# Nanobody edits against a Haloferacaceae Tat signal sequence protein

The surface covered by the binder consisted mainly of β-strands, bordered by loops and carrying a mixture of aromatic, polar and charged side chains. It belonged to a Haloferacaceae protein annotated as a Tat (twin-arginine translocation) pathway signal sequence, and the binder was a 117-residue nanobody. All structures and binding outcomes here were computed, and none was measured.

Target sequence: MSSIYSRRNVLRVCGAGLCLGITGLGGCSEVLSSRELGHFVEVFNLMKSTETFVVEVTNRDGERLYRREFRLSGDKGEEGTEAFSGVPARITVTSDRYGTIRRKWPETDCGSNSAGGADLYLTAKGVQVQPDCSTQYLE

Starting nanobody: QVQLQESGGGLVEAGGSLRLSCLGSGLSISGLSMGWFRQAPGKEREFVASISRSGGSTNYADSVKGRFTISRDNAKNTVYLQMSSLKPEDTAVYYCAGGAGDVVLVWGQGTQVTVSS

Co-folded model of the target and the binder:
């Protein structure tokens, strides 16, 4: 009986149901089981050829946080990763063109409303990494 | 074949302000990191400021920190350098640059900034 009146159907209206359970209530505080920000990599192929490569991000202990194979067309093919969690420490790019290239994760202070990420450029002179900030949420 | 066009340079008194603009006239800048460099007479070209493709990360030379601000508007395909508290030693030709990380791929033609004492 009581569970129906306190049931989660009210939660679809975003906390308003929780407030109803407390009559006369202060508003519900923003209870943020909300979306969490995640890290990202955006990859840019500045070569003229299509490039196939693997991007792997690991933490300080060498544990994998993200890994994906990309196939990007030349002349500025670009693609971003899904958001991922953890504390990134290293980016590893593996391809026939470059072999295995390792870079430190670029640190930056994105503030509280953005997550740190990396812009990864494939160029004739190698792989270049620049820090960036964006709002990307974990799925 | 001009891919980056700077504007906004000129003569200004010490302590004054100027805003430089860099328009991607034959080039979309939205995927590139962008920056400003300068070259004073008799000196090598030196880094001034940079900004990531999204605008979320910026970097400045120590000599301009707190006085200069780089920004971008990707919808207008333009990068800006707001210069304040100008000094005679800021006199130089200022170049817009587009690149990938530390690698410059394209340069603008430059705009003269002259700061009189």
């Amino acid at each position: 009986m009581s569970s129906i009146y306190s049931r989660r159907n009210v939660l679809r209206v975003c906390g308003a149901g929780l407030c109803l359970g407390i009559t006369g209530l202060g508003g519900c505080s923003e209870v943020l089981s909300s979306r969490e920000l995640g890290h990202f990599v955006e990859v840019f192929n500045l070569m003229k050829s299509t490039e196939t490569f693997v991007v792997e991000v690991t933490n300080r202990d060498g544990e994998r946080l993200y890994r994906r194979e990309f196939r990007l067309s030349g002349d500025k093919g670009e693609e971003g990763t899904e958001a991922f969690s953890g504390v990134p420490a290293r980016i590893t790019v593996t391809s026939d063109r470059y072999g295995t290239i390792r870079r430190k994760w670029p640190e930056t202070d994105c503030g509280s409303n953005s997550a740190g990420g990396a812009d990864l450029y494939l160029t004739a002179k190698g792989v270049q990494v620049q820090p960036d900030c964006s709002t990307q949420y974990l799925e | 074949q001009v891919q980056l066009q700077e504007s906004g340079g000129g003569l200004v008194e010490a302590g004054g302000s100027l805003r430089l603009s860099c328009l991607g006239s034959g080039l979309s800048i939205s995927g590139l990191s962008m920056g400003w460099f300068r070259q004073a007479p008799g000196k090598e070209r030196e880094f001034v400021a940079s900004i990531s493709r999204s605008g979320g990360s910026t970097n400045y030379a120590d000599s301009v920190k707190g006085r200069f601000t780089i920004s971008r508007d990707n919808a207008k395909n333009t990068v800006y350098l707001q210069m304040s508290s100008l000094k005679p030693e800021d006199t130089a030709v200022y170049y817009c640059a587009g690149g990938a990380g530390d690698v410059v791929l394209v340069w603008g033609q430059g705009t003269q900034v002259t700061v009189s004492s």

Residues are numbered sequentially along each chain, without an antibody numbering scheme. In the starting model, G31 in the binder's CDR1 loop made a backbone hydrogen bond to target Y121, and S33 hydrogen-bonded to target Q130. In CDR2, S52 and S54 hydrogen-bonded to target D132, and S54 also to the backbone of target C133. Between them, R53 lay against target F44 and formed salt bridges with target E42, D119 and D132. In CDR3, A100 rested on target Y121 and V103 on target Q128.

Each trial applied edits to the current lead, initially the starting nanobody, and was compared with it.

## CDR1 and CDR2 at target Y121 and D132

Trial 1 combined G31D and S52N, and predicted affinity was lower. The variant could not be placed reliably on the target, so the fate of the bonds from G31 to target Y121 and S52 to target D132 was unknown. An added carboxylate may have been unwelcome on this acid-rich face, but the edits were not tested separately.

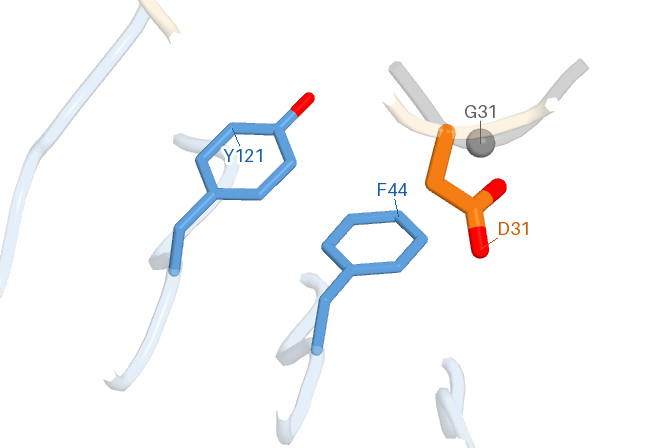
G31D near target F44 and Y121, with the old side chain in gray, the new one in orange and target residues in blue. These views use one predicted model apiece and draw its polar contacts as dashes; the text goes by what most predictions agree on, which may be fewer bonds.

Trial 2 introduced L32F, S52G and L105F, giving a predicted loss. L32 in CDR1 had only grazed target Y121, and L105 in CDR3 had only grazed target L46. Glycine removed the side chain that had engaged target D132, a plausible cost, although no dependable pose emerged to show it.

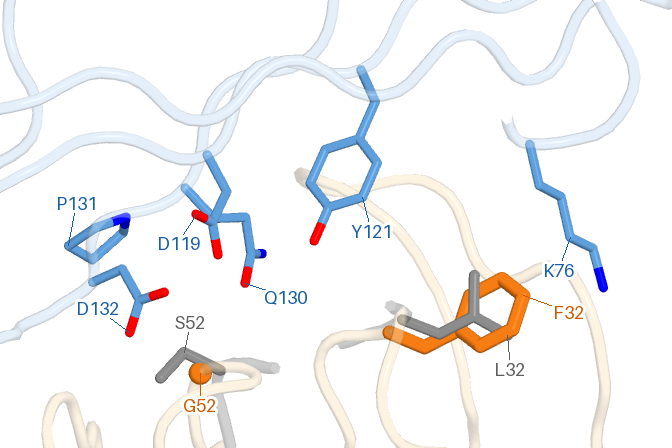
S52G and L32F, with target Y121, Q130, P131 and D132.

In trial 3, G31K and S52V produced a large predicted gain. K31 kept the backbone bond to target Y121, laid its side chain against target F44 and formed a salt bridge with target E78. Lysine suited this spot chemically, with a hydrocarbon stem for the ring and a positive tip for the acid. V52 gave up serine's hydrogen bond but nestled against target P131 and D132.

Elsewhere, binder S57 gained a hydrogen bond to target T108 and binder G101 a backbone bond to target Q130, while R53 lost its salt bridge to target E42. The improvement could not be divided between the edits, and both were carried forward.

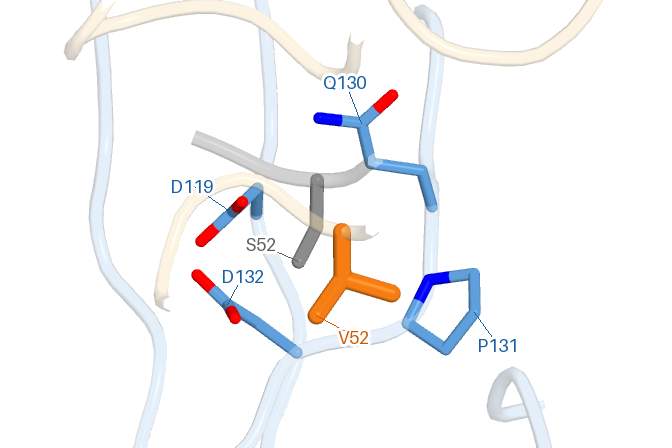
S52V beside target D119, Q130, P131 and D132.

## Around target Q130 and the flanking loops

Trial 4 paired S33H with G101N and was predicted to bind far worse. Both original residues had hydrogen-bonded to target Q130, one from CDR1 and the other from CDR3. Larger replacements may have crowded this shared partner, but the model gave no trustworthy placement.

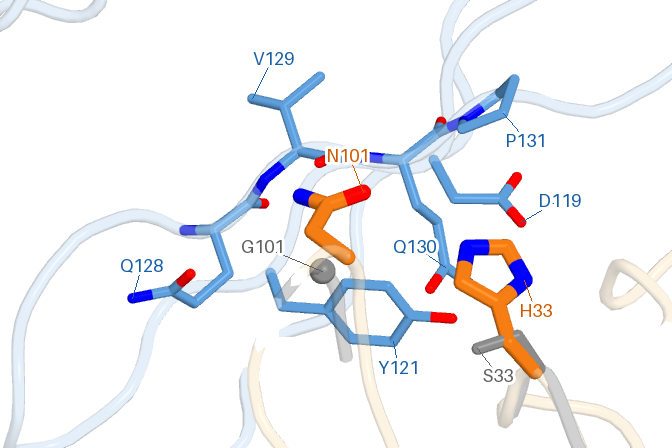
G101N and S33H laid onto the earlier design's pose, near target Y121, Q128 and Q130.

With S57N and L105F, trial 5 showed a large predicted loss and no well-defined complex. L105 had made little contact with target L46, whereas S57 in CDR2 had supplied the hydrogen bond to target T108. The longer asparagine may have failed to reproduce that geometry, though a contribution from F105 could not be excluded.

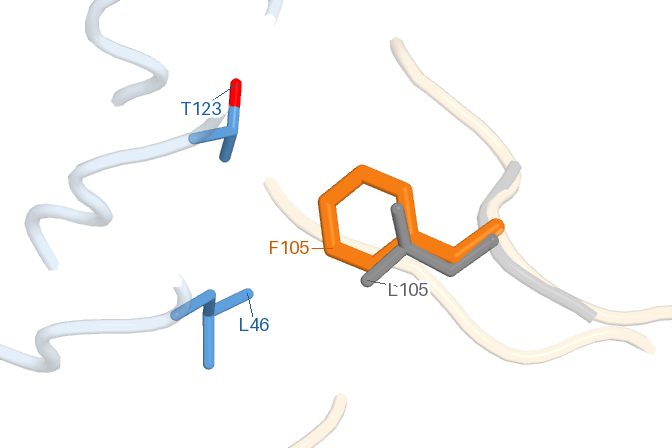
L105F laid onto the earlier design's pose, beside target L46 and T123.

Trial 6 made the edits V52N and G101L, and predicted affinity was much lower. A polar amide replaced the valine on target P131 and D132, and a bulky side chain replaced the glycine bonded to target Q130. Either could have disturbed the fit along this strand, and the pose was too uncertain to distinguish them.

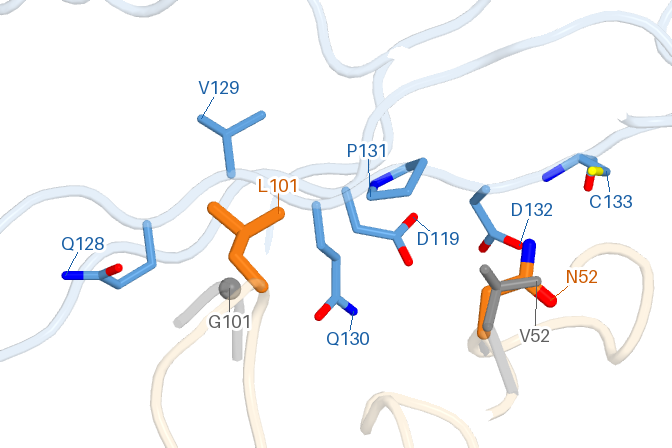
G101L and V52N laid onto the earlier design's pose, along target Q128 to C133.

## The face around target F44, L46 and Y121

Trial 7, carrying L32F and G35A, was predicted to bind better. Where L32 had brushed target Y121 and Q130, F32 settled against target L46 and Y121, as a broad aromatic ring can on a nonpolar patch. Binder position 35 had no persistent target contact with either residue. Phenylalanine was therefore the likelier contributor, although it was not isolated. Both edits entered the current lead.

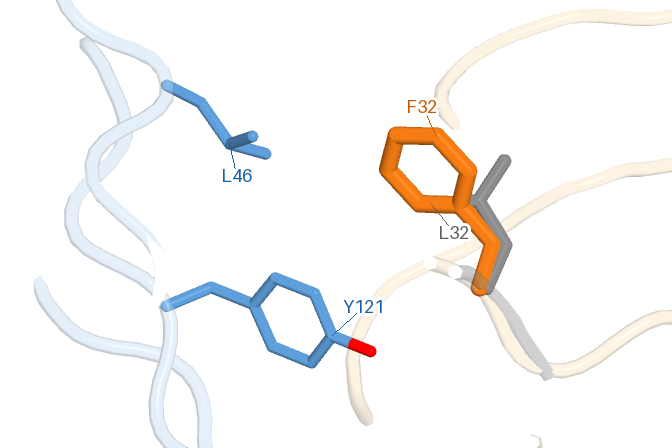
L32F next to target L46 and Y121.

Trial 8 combined G101N with L105F for a predicted loss. F105 made fuller contact than leucine had, lying against target L46 and Y121. However, N101 lost glycine's backbone bond to target Q130 and only skimmed Q130 and P131. The salt bridge from K31 to target E78 and the contact of F32 with target L46 also disappeared. The new packing apparently did not make up for these losses.

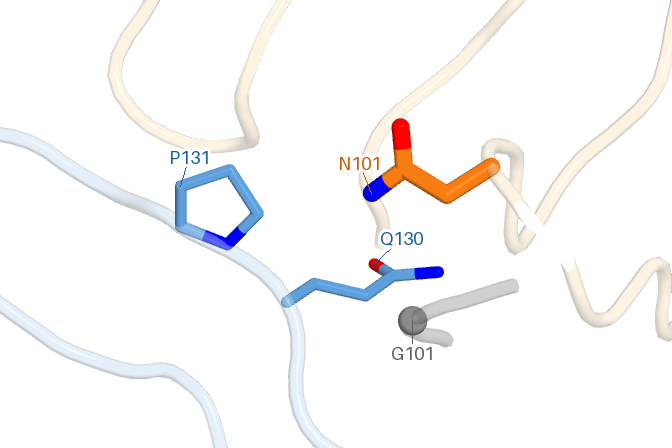
G101N near target Q130 and P131, with the old binder laid onto the new pose.

In trial 9, K31F and S57E left predicted affinity much lower. F31 kept lysine's contacts with target F44 and K76 and its backbone bond to Y121, and also reached target G77, but it could not form the salt bridge with target E78. E57 lost serine's hold on target T108, perhaps because of its length or the nearby negative charge of target D109. The binder shifted, parting R53 from target E42 and breaking the bond from S54 to target C133.

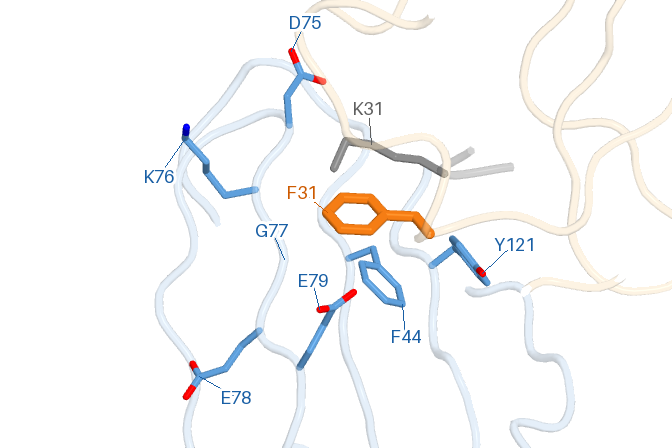
K31F among target F44, K76, G77, E78 and Y121.

## The strand from target Q128 to C133 and its neighbors

Trial 10 changed CDR3 through G99F and G101N, and the result was a predicted loss. G99 had lightly touched target Q130, while F99 found no stable partner. N101 traded the backbone bond to Q130 for hydrogen bonds to target Q128 and the backbone of target V129.

The pose moved, with K31 switching its salt bridge from target E78 to D132 and R53 gaining contacts with target Q130 and P131. S33 lost its bond to target Q130, and V52 left target D132. The new polar contacts thus seemed to come at the expense of a more favorable arrangement.

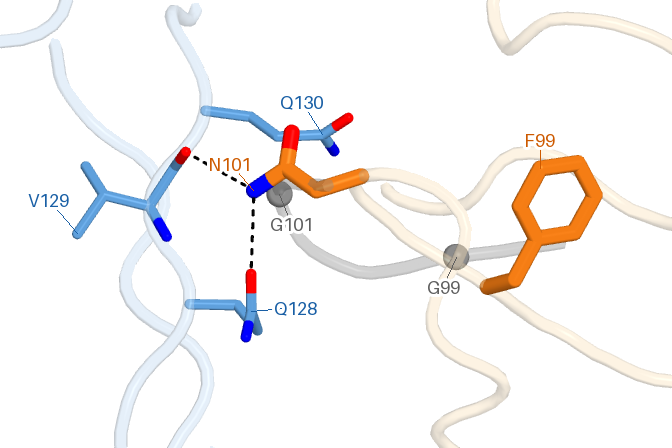
G101N and G99F near target Q128, V129 and Q130.

Trial 11 brought L27Q in CDR1 together with G56W in CDR2, and was predicted to bind much worse. Position 27 remained peripheral, exchanging a faint contact with target K76 for one with D75. W56 pressed against target C133, where glycine had only skirted D109, C110 and C133. Meanwhile, S57 lost its bond to target T108, K31 its salt bridge to target E78, and F32 its packing on target Y121. The large indole may have disturbed the seating of both binder loops.

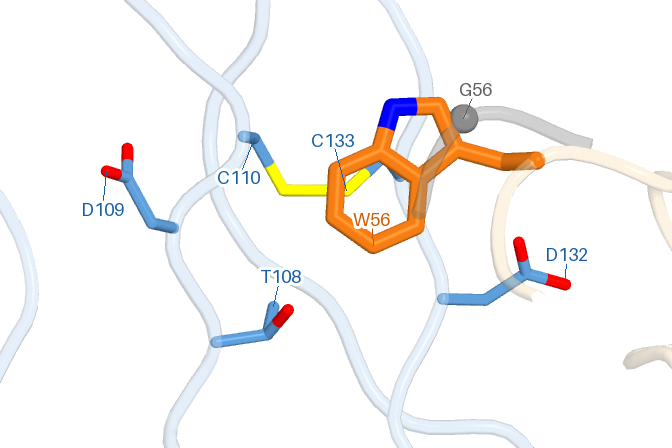
G56W beside target T108, D109, C110, D132 and C133.

## The three CDRs around target Y121

For G99T and A100N in trial 12, the predicted loss was large, and no reliable pose was found. G99 had been marginal to target Q130, but A100 had sat directly against target Y121. A larger, polar amide may have been a poor substitute for a methyl group on that ring, although the threonine could also have altered the loop.

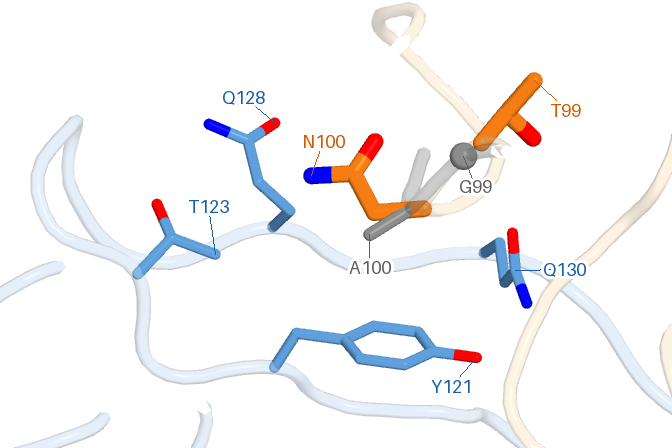
A100N and G99T laid onto the earlier design's pose, near target Y121, T123, Q128 and Q130.

Trial 13 combined A35G, G99F and L105F, and predicted affinity was higher. The contacts did not explain this result. Position 35 still had no lasting target contact, F99 only brushed target Y121 and Q130, and F105 lost leucine's slight contact with target L46. Each phenylalanine had fared worse alongside G101N, which suggested that the asparagine contributed to the losses in trials 8 and 10, though position 35 also differed. All three edits were retained.

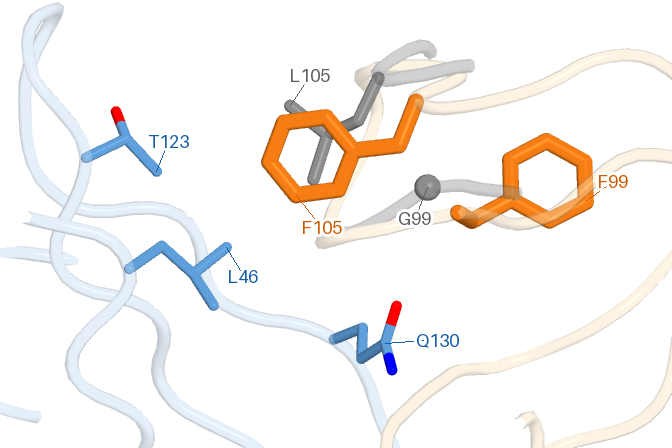
G99F and L105F, with target L46, T123 and Q130.

Trial 14 restored starting residues through K31G, F32L and V52S, with a large predicted loss. G31 kept the backbone bond to target Y121 but had no side chain for target F44 or E78, and L32 touched Y121 only lightly. S52 regained its hydrogen bond to target D132 while losing valine's contact with P131.

R53 recovered its salt bridge to target E42 and F105 reached target T123, but S57 lost its bonds to target T108 and the backbone of D109. The result supported K31, F32 and V52 as a group without ranking them.

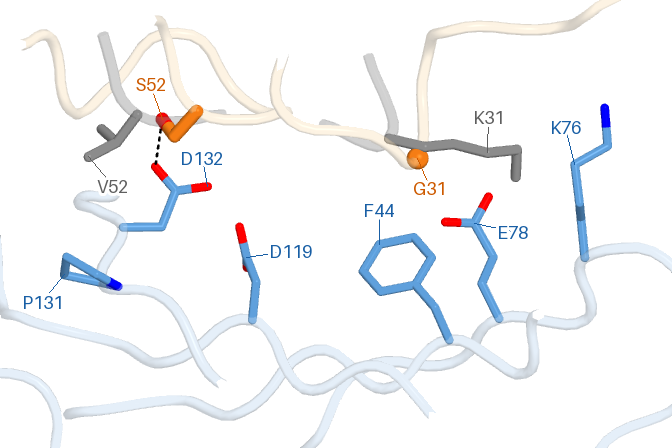
K31G and V52S, with target F44, K76, E78, P131 and D132.

With F32L and S33E, trial 15 was predicted to bind far worse and gave no credible placement. The edits removed the ring that lay on target Y121 and the hydroxyl bonded to target Q130. Leucine at position 32 had been compatible with defined poses before, so the long, negative glutamate was the likelier cause of the uncertain pose.

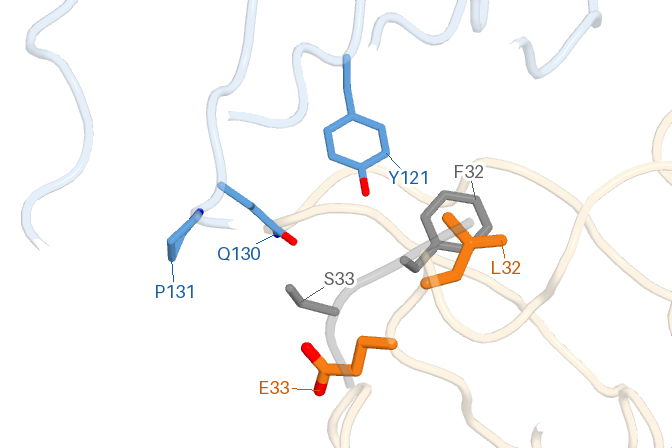
F32L and S33E near target Y121, Q130 and P131.

Trial 16 introduced A100V and F105N, and predicted affinity fell sharply, leaving the pose unresolved. Valine's branch may have been too wide for the place alanine occupied against target Y121. F105 had no regular target partner, so any cost of replacing it may have arisen within the binder.

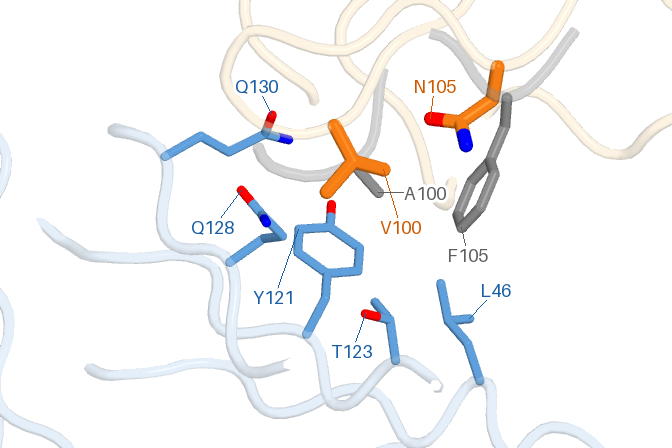
A100V and F105N laid onto the earlier design's pose, near target L46, Y121, T123 and Q128.

## The interface as a whole

The best design came from trial 13 and differed from the start by G31K, L32F, S52V, G99F and L105F. It was predicted to bind far better than the starting nanobody, and its interface was modelled with confidence.

Final nanobody: QVQLQESGGGLVEAGGSLRLSCLGSGLSISKFSMGWFRQAPGKEREFVASIVRSGGSTNYADSVKGRFTISRDNAKNTVYLQMSSLKPEDTAVYYCAGFAGDVVFVWGQGTQVTVSS

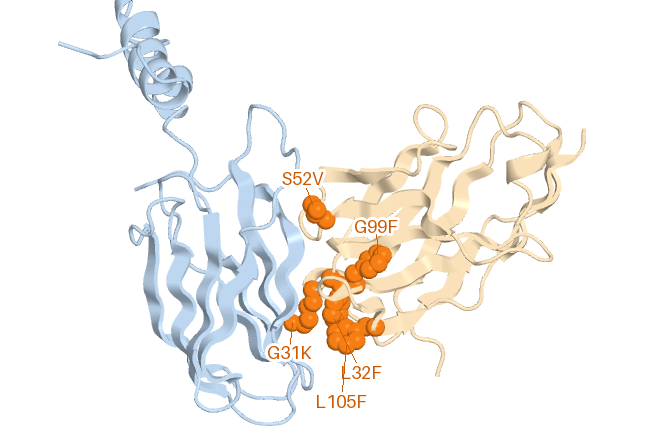
The whole final complex, with the target in pale blue, the binder in pale orange and side chains that differ from the start as orange spheres.

The predictions favored a binder with long, positive side chains spanning the target's aromatic and acidic residues. K31 lay on target F44 and paired with E78, while R53 lay on F44 and paired with target D119 and D132. Nonpolar packing came from the aromatic F32 and small A100 on target Y121, and from the compact V52 on target P131 and D132.

Small binder residues carried much of the hydrogen bonding. S33 and the G101 backbone engaged target Q130, S54 engaged target D132 and C133, and S57 engaged target T108 and D109. F99 and F105 were part of the best design but had no clear interface role.

The predictions disfavored enlarging binder positions 33, 56, 57, 100 and 101, placing acids at 31, 33 or 57, and using asparagine or glycine at 52. Each of these edits came with others, so the individual cautions remain inferences. Across the modelled poses, new contacts were not favored when the salt bridge from K31 to target E78 or the hydrogen bonds to target Q130 and T108 were lost along the way.